The target is CxxH/CxxC protein.

Target sequence: MNKVNITAHTYVCELPETIQNQIFQECKDTFKSLAFPVDIQEQLDNVKGCKMCDLEDTINVQKYYTK

Starting antibody Fv, numbered sequentially along each chain: VH: QVQLVQSGAEVKKPGSSVKVSCKASGGSFYVSLISWVRQAPGQGLEWMGGIFVMSGTTNYAQKFQGRVTITADESTSTAYMELSSLRSEDTAVYYCARMRLRESALGFWGQGTLVTVSS VL: DIVMTQSPDSLAVSLGERATINCKSSQSLLNDIMNKDFLAWYQQKPGQPPKLLIYWASKRESGVPDRFSGSGSGTDFTLTISSLQAEDVAVYYCQQSVSQTLTFGQGTKVEIK

Predicted starting complex, target first:
Amino acid sequence: MNKVNITAHTYVCELPETIQNQIFQECKDTFKSLAFPVDIQEQLDNVKGCKMCDLEDTINVQKYYTK
Amino acid sequence: QVQLVQSGAEVKKPGSSVKVSCKASGGSFYVSLISWVRQAPGQGLEWMGGIFVMSGTTNYAQKFQGRVTITADESTSTAYMELSSLRSEDTAVYYCARMRLRESALGFWGQGTLVTVSS
Amino acid sequence: DIVMTQSPDSLAVSLGERATINCKSSQSLLNDIMNKDFLAWYQQKPGQPPKLLIYWASKRESGVPDRFSGSGSGTDFTLTISSLQAEDVAVYYCQQSVSQTLTFGQGTKVEIK
Repeated sequence: MNKVNITAHTYVCELPETIQNQIFQECKDTFKSLAFPVDIQEQLDNVKGCKMCDLEDTINVQKYYTK
Repeated sequence: QVQLVQSGAEVKKPGSSVKVSCKASGGSFYVSLISWVRQAPGQGLEWMGGIFVMSGTTNYAQKFQGRVTITADESTSTAYMELSSLRSEDTAVYYCARMRLRESALGFWGQGTLVTVSS
Repeated sequence: DIVMTQSPDSLAVSLGERATINCKSSQSLLNDIMNKDFLAWYQQKPGQPPKLLIYWASKRESGVPDRFSGSGSGTDFTLTISSLQAEDVAVYYCQQSVSQTLTFGQGTKVEIK
């Protein structure tokens, strides 16, 4: 079984579902803490199309990178 | 390596409008919150408003409500702040700043744009 | 709006001595979701944009010297410079981001005595 390679350029939607769910929960916490009222589910849907590097201000992306 | 580069200094007459640009590079513009902060000569920092680019949601300080418009153009990674009905007390340096969302703090600042309002 | 009040307005400190700046907010800055105080400290030198020093009340931004530390919680916060250096001459601002309207303290000017 091949090891999943996760880099700054990997799309969130390409990740294993368990890793995607961890990312969504962390993003959800950050978005809920914003003073800007946003539709949380709409923003999580937008995150699926992001690369890992797009989330560097939102979550700690470094802990997901392999190597 | 986030960088914010603002448009050049402007001299404006009272009653006119100014639109300052803030071009972002070195990070994700889509998942960003861009704030605008001004500083009159010899005075402190004053938050004007901001935009969460991904949602398009804006918030404005009450003092500027009705006079300020903040927008973003994703295709050029550029945020804009337009201030209308300018008065002499609007003479200030205008900064754009990008919020680190998790930290909820303004981690990256543009170089500032001097706007001078005089007759 | 949450009012942010700094004290003192200005401060003169000898090189190598401790500088202490206080910041008080009109409301709690605790964010219940993140369980962090959304209080930041900025340094601004003449002719330059502000620079982030401290976030979450006490966490030092990367590249900021160890002599800068933040403390406090709720409504009372402190920035401490343990051993003032010449390059620390600046205006320091606290800022809250817990509400829709971000607000800064009025600033504290730090000078060498």

All structures and binding changes here are computed predictions, and none is confirmed by measurement.

Problem. Round 1 makes two mutations, heavy-chain Gly107Ala and light-chain Phe38Tyr. Gly107 has no steady target contact, while Phe38 rests against target Ser33. Is predicted binding better, or not?

Solution. Not better; about unchanged. Tyr38 keeps the packing and adds a hydrogen bond to Ser33, and Ala107 makes no contact. An exposed hydrogen bond may merely replace one with water. The starting design remains the template, the best so far, on which each round builds.

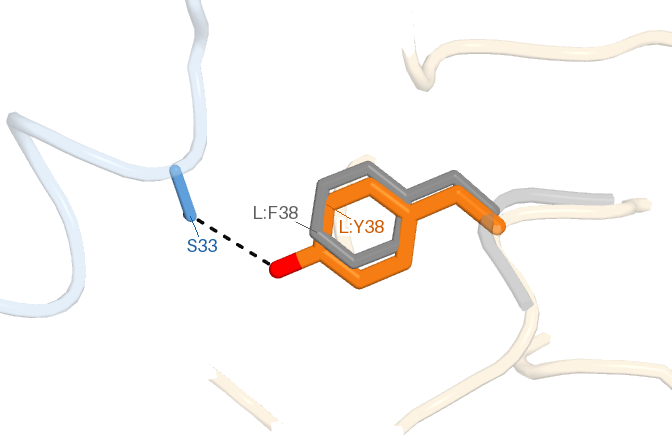
Light-chain Phe38Tyr beside target Ser33, with the old side chain gray, the new one orange and the target blue. Only one of the repeated predictions is pictured each time, with dashes for its possible hydrogen bonds; the text counts only contacts that most of the models share.

Problem. Round 2 tries heavy-chain Phe52Leu and light-chain Met34Arg. Phe52 packs against target Phe31 and Val38, and Met34 against target Asp29 and Ser33. Up, down, or flat: predicted binding?

Solution. Flat. Leu52 keeps only Val38, and Arg34 moves to target Thr30, forming a hydrogen bond. The mutations may offset each other, or both may matter little.

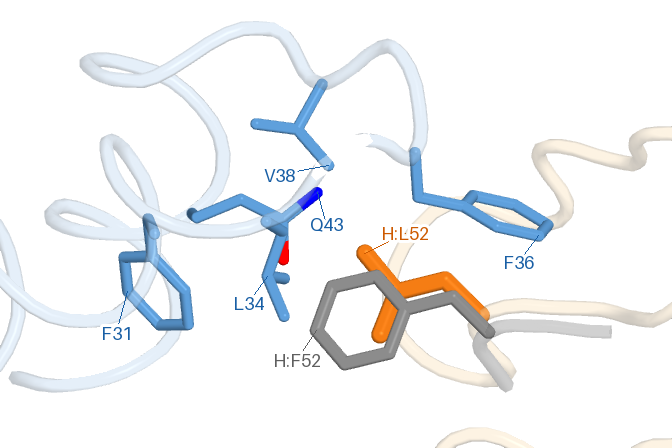
Heavy-chain Phe52Leu with target Phe31, Phe36 and Val38.

Problem. Round 3 brings heavy-chain Asn59Leu and Arg100Ala. Asn59 lies against target Phe36, and Arg100 grazes target Asp57. Does the pair improve complementarity at the interface?

Solution. No, predicted binding holds level. Leu59 reaches target Pro37 as well as Phe36, a reasonable hydrophobic match that brings no evident gain. Arg100's charge appears dispensable here.

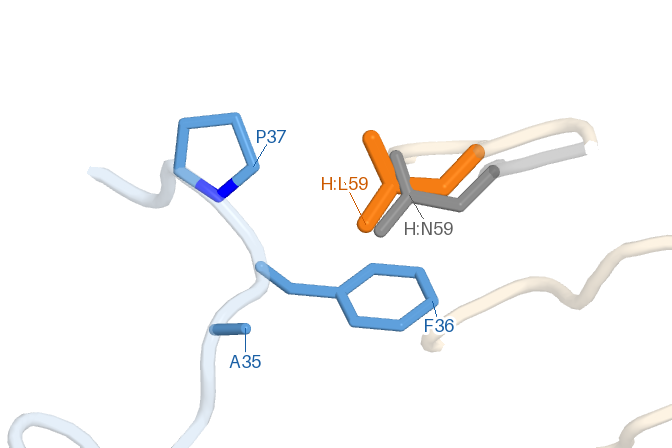
Heavy-chain Asn59Leu with target Phe36 and Pro37.

Problem. Round 4 introduces heavy-chain Glu103Arg and Phe108Lys, where both original residues just brush target Asp57. Is binding expected to be better, or not?

Solution. Not better; much the same. Heavy-chain Arg100 gains a salt bridge to Asp57, but neither new side chain holds a target contact, so the added charges probably sit too far away to help.

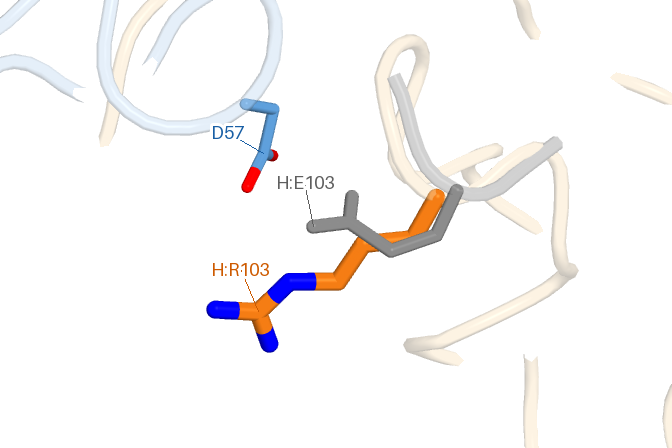
Heavy-chain Glu103Arg and target Asp57.

Problem. Round 5 combines heavy-chain Leu33Ile and Phe52Asp. Leu33 touches target Phe36, and Phe52 touches target Phe31 and Val38. Does modelled binding go up, go down, or stay flat?

Solution. Down. Ile33 retains Phe36. Asp52 hydrogen-bonds to target Gln43 and sits against Phe36 and Val38, while heavy-chain residues 52 and 54 both lose Phe31. Burying a carboxylate among hydrophobic groups is the likely cost, though Ile33 may contribute.

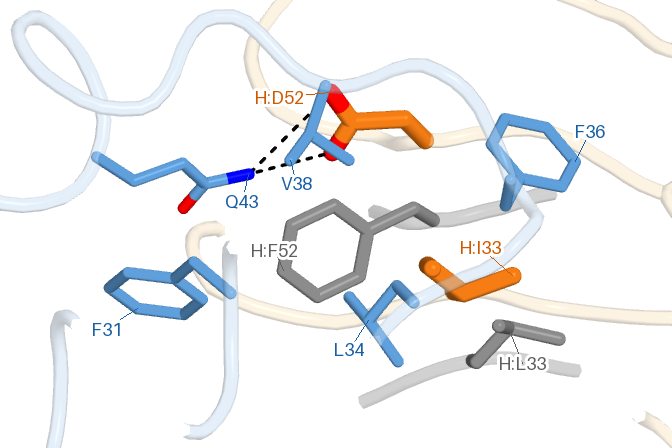
Heavy-chain Phe52Asp and Leu33Ile with target Phe31, Phe36, Val38 and Gln43.

Problem. Round 6 pairs light-chain Met34Arg with Thr101Pro. Met34 leans on target Asp29 and Ser33, and Thr101 has no steady contact. Does the fit to the target improve?

Solution. Yes, predicted binding improves, and both mutations enter the template. Arg34 hydrogen-bonds to target Thr30. Pro101 makes no contact, but heavy-chain Trp47 and Met99 and light-chain Leu102 now gather around target Phe36, as some other hydrophobic contacts drop away. Proline may stiffen its loop in a useful shape. Arg34 made the same bond in round 2 without a gain, which hints at a role for proline, although neither mutation is tested alone.

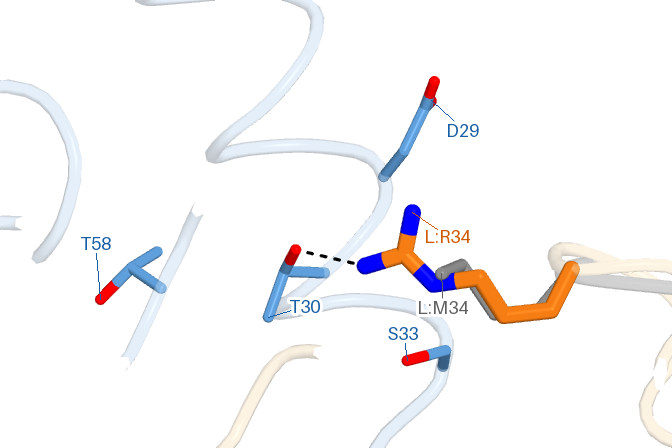
Light-chain Met34Arg with target Asp29, Thr30 and Ser33.

Problem. Round 7 tests light-chain Lys36Gln and Phe38Tyr. Lys36 has no lasting target contact, and Phe38 packs against target Ser33. Is computed binding better, or not?

Solution. Not better; unchanged. Gln36 stays off the target, and Tyr38 again hydrogen-bonds to Ser33, so the extra hydroxyl seems to be worth little.

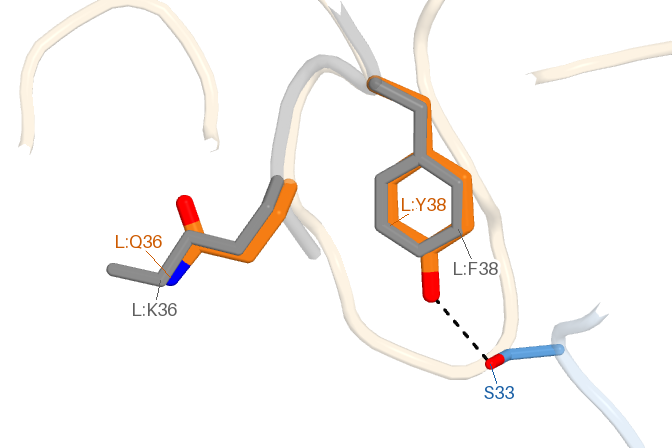
Light-chain Phe38Tyr and Lys36Gln with target Ser33.

Problem. Round 8 joins heavy-chain Phe52Leu to light-chain Lys36Gln. Phe52 now contacts target Leu34 and Val38, while Lys36 contacts nothing steadily. Up, down, or flat: expected binding?

Solution. Flat. Leu52 shifts to target Gln43, heavy-chain Met54 regains target Phe31, and Gln36 makes no contact. The hydrophobic patch seems able to repack around a smaller nonpolar residue.

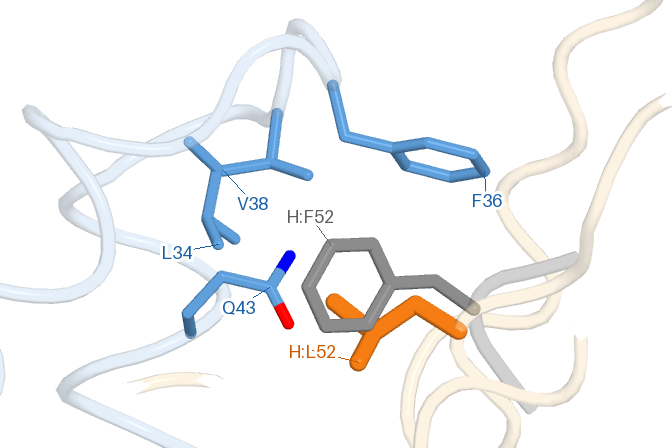
Heavy-chain Phe52Leu with target Leu34, Val38 and Gln43.

Problem. Round 9 makes heavy-chain Tyr30Val and light-chain Leu102Arg. Tyr30 hydrogen-bonds to target Asn46, and Leu102 packs against target Phe36. Is the interface a better match?

Solution. No, modelled binding is about the same. Val30 touches target Asp54 instead, and Arg102 hydrogen-bonds to the backbone of target Leu34. Packing around Phe36 thins, and the new contacts may compensate.

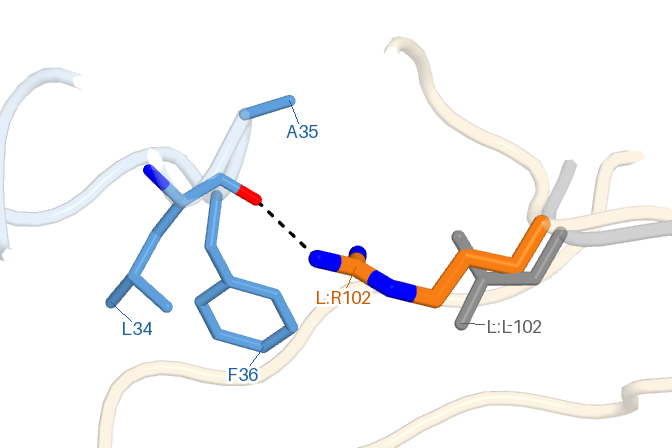
Light-chain Leu102Arg with target Leu34, Ala35 and Phe36.

Problem. Round 10 tries heavy-chain Phe52Leu with light-chain Gln100Glu. Phe52 meets target Leu34 and Val38, and Gln100 hydrogen-bonds to the backbone of target Ala35. Is predicted binding better, or not?

Solution. Not better; level. Leu52 packs against target Val38 and Gln43. Glu100 loses the hydrogen bond but lies against Ala35 and Phe36 of the target, suggesting that this bond is not essential.

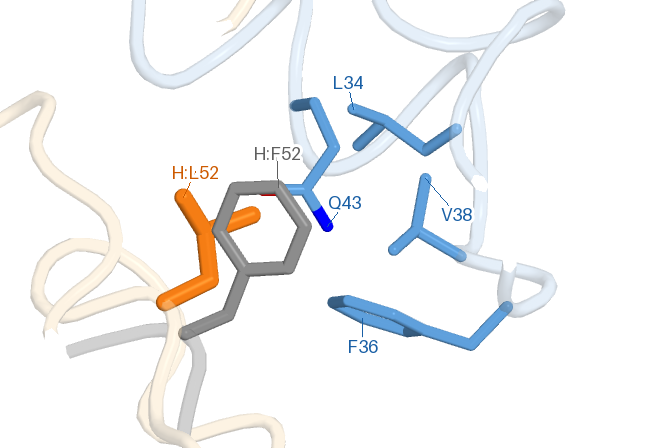
Heavy-chain Phe52Leu with target Leu34, Phe36, Val38 and Gln43.

Problem. Round 11 brings heavy-chain Phe108Ser and light-chain Gln100Leu. Phe108 skims target Asp57, and Gln100 bonds to the target's Ala35 backbone. Up, down, or flat: computed binding?

Solution. Flat. Ser108 has no contact, and Leu100 trades the hydrogen bond for packing on target Ala35 and Phe36. This light-chain site appears to accept polar, acidic and nonpolar side chains of similar size.

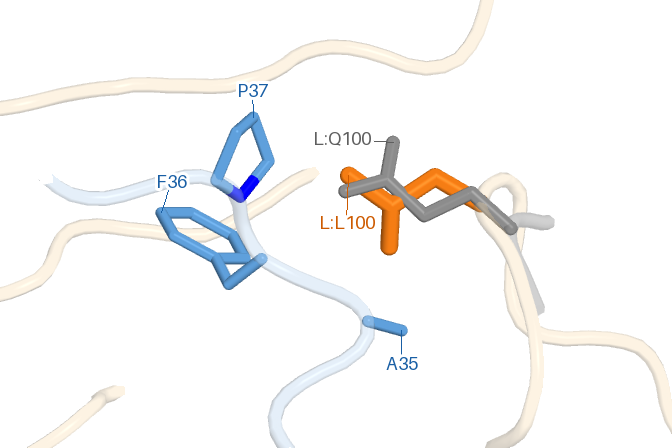
Light-chain Gln100Leu with target Ala35, Phe36 and Pro37.

Problem. Round 12 introduces light-chain Ile33Val and Val98Arg. Ile33 sits against target Asp29, Lys32 and Ser33, and Val98 grazes target Ala35. Does complementarity improve?

Solution. No, predicted binding hardly moves. Val33 keeps the same partners, so isoleucine's extra carbon seems unnecessary, and Arg98 remains peripheral.

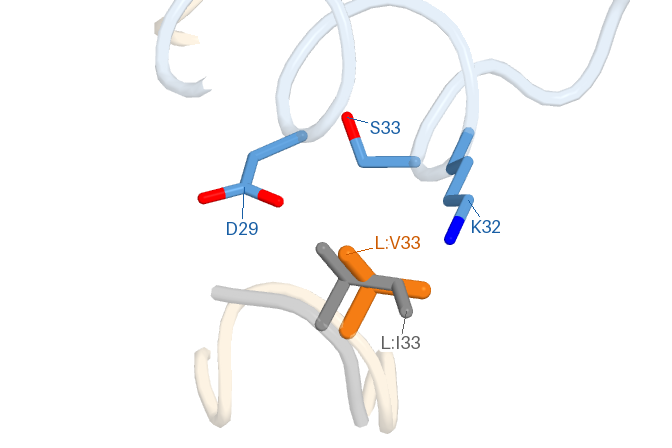
Light-chain Ile33Val with target Asp29, Lys32 and Ser33.

Problem. Round 13 combines heavy-chain Ser55Gly and light-chain Ser99Gly. Ser55 hydrogen-bonds to target Gln43, and Ser99 brushes target Ala35. Is modelled binding better, or not?

Solution. Better, yes, and both glycines join the template. Each only grazes the target, but the backbone of heavy-chain Met54 now bonds to Gln43, and heavy-chain Phe52 regains target Phe31. Heavy-chain Tyr30 exchanges target Asn46 for Cys50. Glycine's backbone freedom may let the loops settle more favorably, though the two effects cannot be separated.

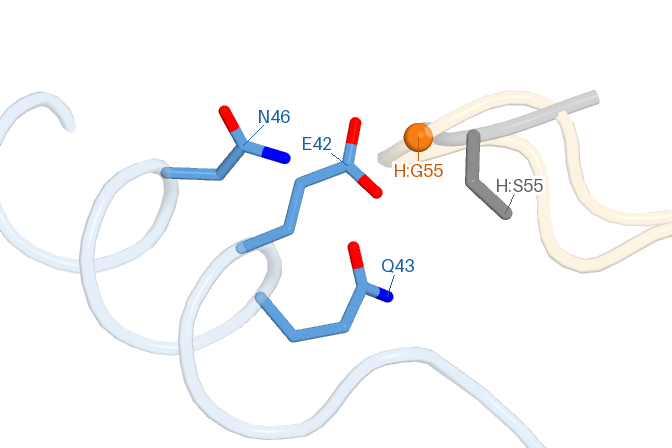
Heavy-chain Ser55Gly with target Glu42, Gln43 and Asn46.

Problem. Round 14 tests heavy-chain Ser28Asn and Ile51Ala. Ser28 hydrogen-bonds to target Asp54, and Ile51 lies at the fringe of target Phe36. Up, down, or flat: predicted binding?

Solution. Down. Asn28 preserves the bond, and Ala51 has no contact. Neighboring Phe52 loses target Phe31 and Phe36, although other heavy-chain residues pick up Phe36. Shrinking Ile51 may remove support from the loop, but Asn28 could share the blame.

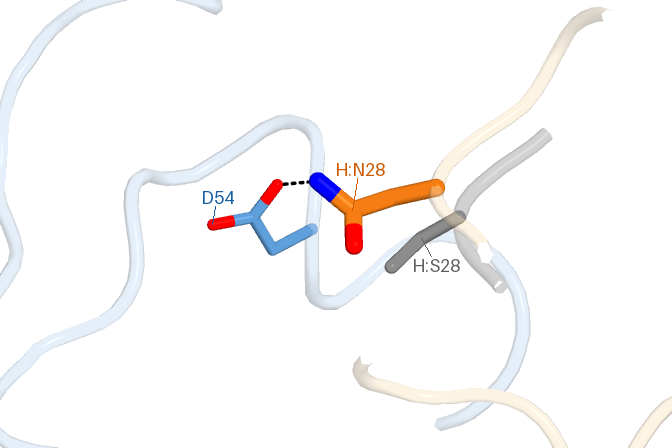
Heavy-chain Ser28Asn beside target Asp54.

Problem. Round 15 pairs heavy-chain Arg100Lys with light-chain Phe38Asn. Arg100 skims target Asp57, and Phe38 rests on target Ser33. Does the pair fit the target better?

Solution. No, expected binding is unchanged. Lys100 makes no steady contact. Asn38 hydrogen-bonds to the Ser33 backbone, and light-chain Arg34 also bonds to Ser33, perhaps making up for the lost ring.

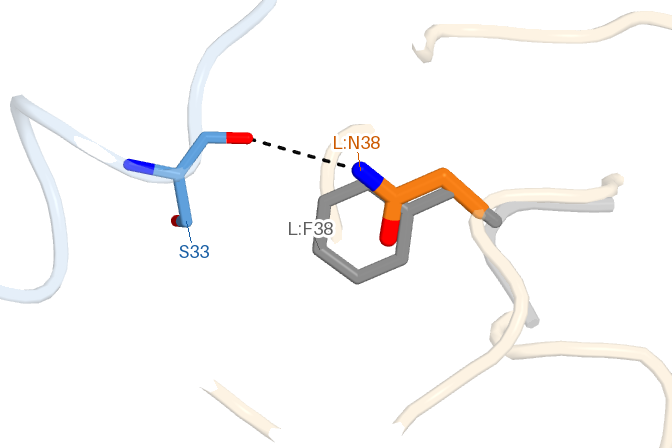
Light-chain Phe38Asn beside target Ser33.

Problem. Round 16 makes light-chain Gly99Leu and Leu102Phe, where both template residues only brush target Ala35. Is computed binding better, or not?

Solution. Not. It is worse. Phe102 packs against Ala35, Leu99 stays marginal, and heavy-chain Leu101 loses its backbone hydrogen bond to target Asp57. Added bulk or the loss of glycine's flexibility may disturb the loops, but the contacts do not settle the cause.

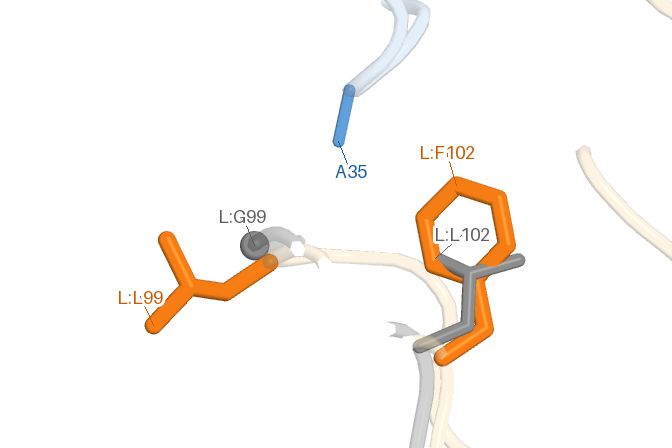
Light-chain Leu102Phe and Gly99Leu with target Ala35.

The best design is the template from round 13, carrying heavy-chain Ser55Gly and light-chain Met34Arg, Ser99Gly and Thr101Pro. Its modelled interface is confident, and it is predicted to bind far better than the start.

Final sequence: VH: QVQLVQSGAEVKKPGSSVKVSCKASGGSFYVSLISWVRQAPGQGLEWMGGIFVMGGTTNYAQKFQGRVTITADESTSTAYMELSSLRSEDTAVYYCARMRLRESALGFWGQGTLVTVSS VL: DIVMTQSPDSLAVSLGERATINCKSSQSLLNDIRNKDFLAWYQQKPGQPPKLLIYWASKRESGVPDRFSGSGSGTDFTLTISSLQAEDVAVYYCQQSVGQPLTFGQGTKVEIK

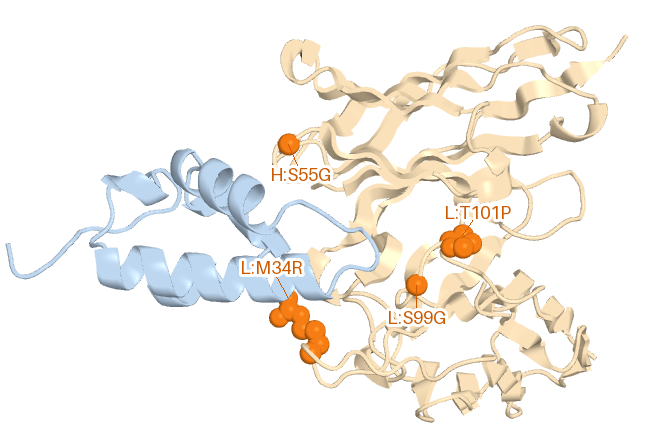
The final complex, with the target pale blue, the binder pale orange and side chains that differ from the start as orange spheres.

The predictions favor hydrophobic cover for target Phe31, Phe36 and Val38, supplied chiefly by heavy-chain Leu33, Phe52 and Met54, with Thr57 and Asn59 alongside. Heavy-chain position 52 accepts phenylalanine or leucine. On the target helix from Asp29 to Ser33, they favor a branched nonpolar residue at light-chain 33 and an arginine at light-chain 34 bonding to Thr30. Heavy-chain Ser28 bonds to target Asp54, and the backbones of heavy-chain Met54 and Leu101 bond to target Gln43 and Asp57.

Loop shape appears to matter too, with glycine favored at heavy-chain 55 and light-chain 99, and proline at light-chain 101. Extra hydrogen bonds to target Ser33 and extra positive charge near target Asp57 bring no predicted gain. The changes to avoid, each seen only within a pair of mutations, are an acid at heavy-chain 52, trimming heavy-chain Ile51, and added bulk at light-chain 99 and 102.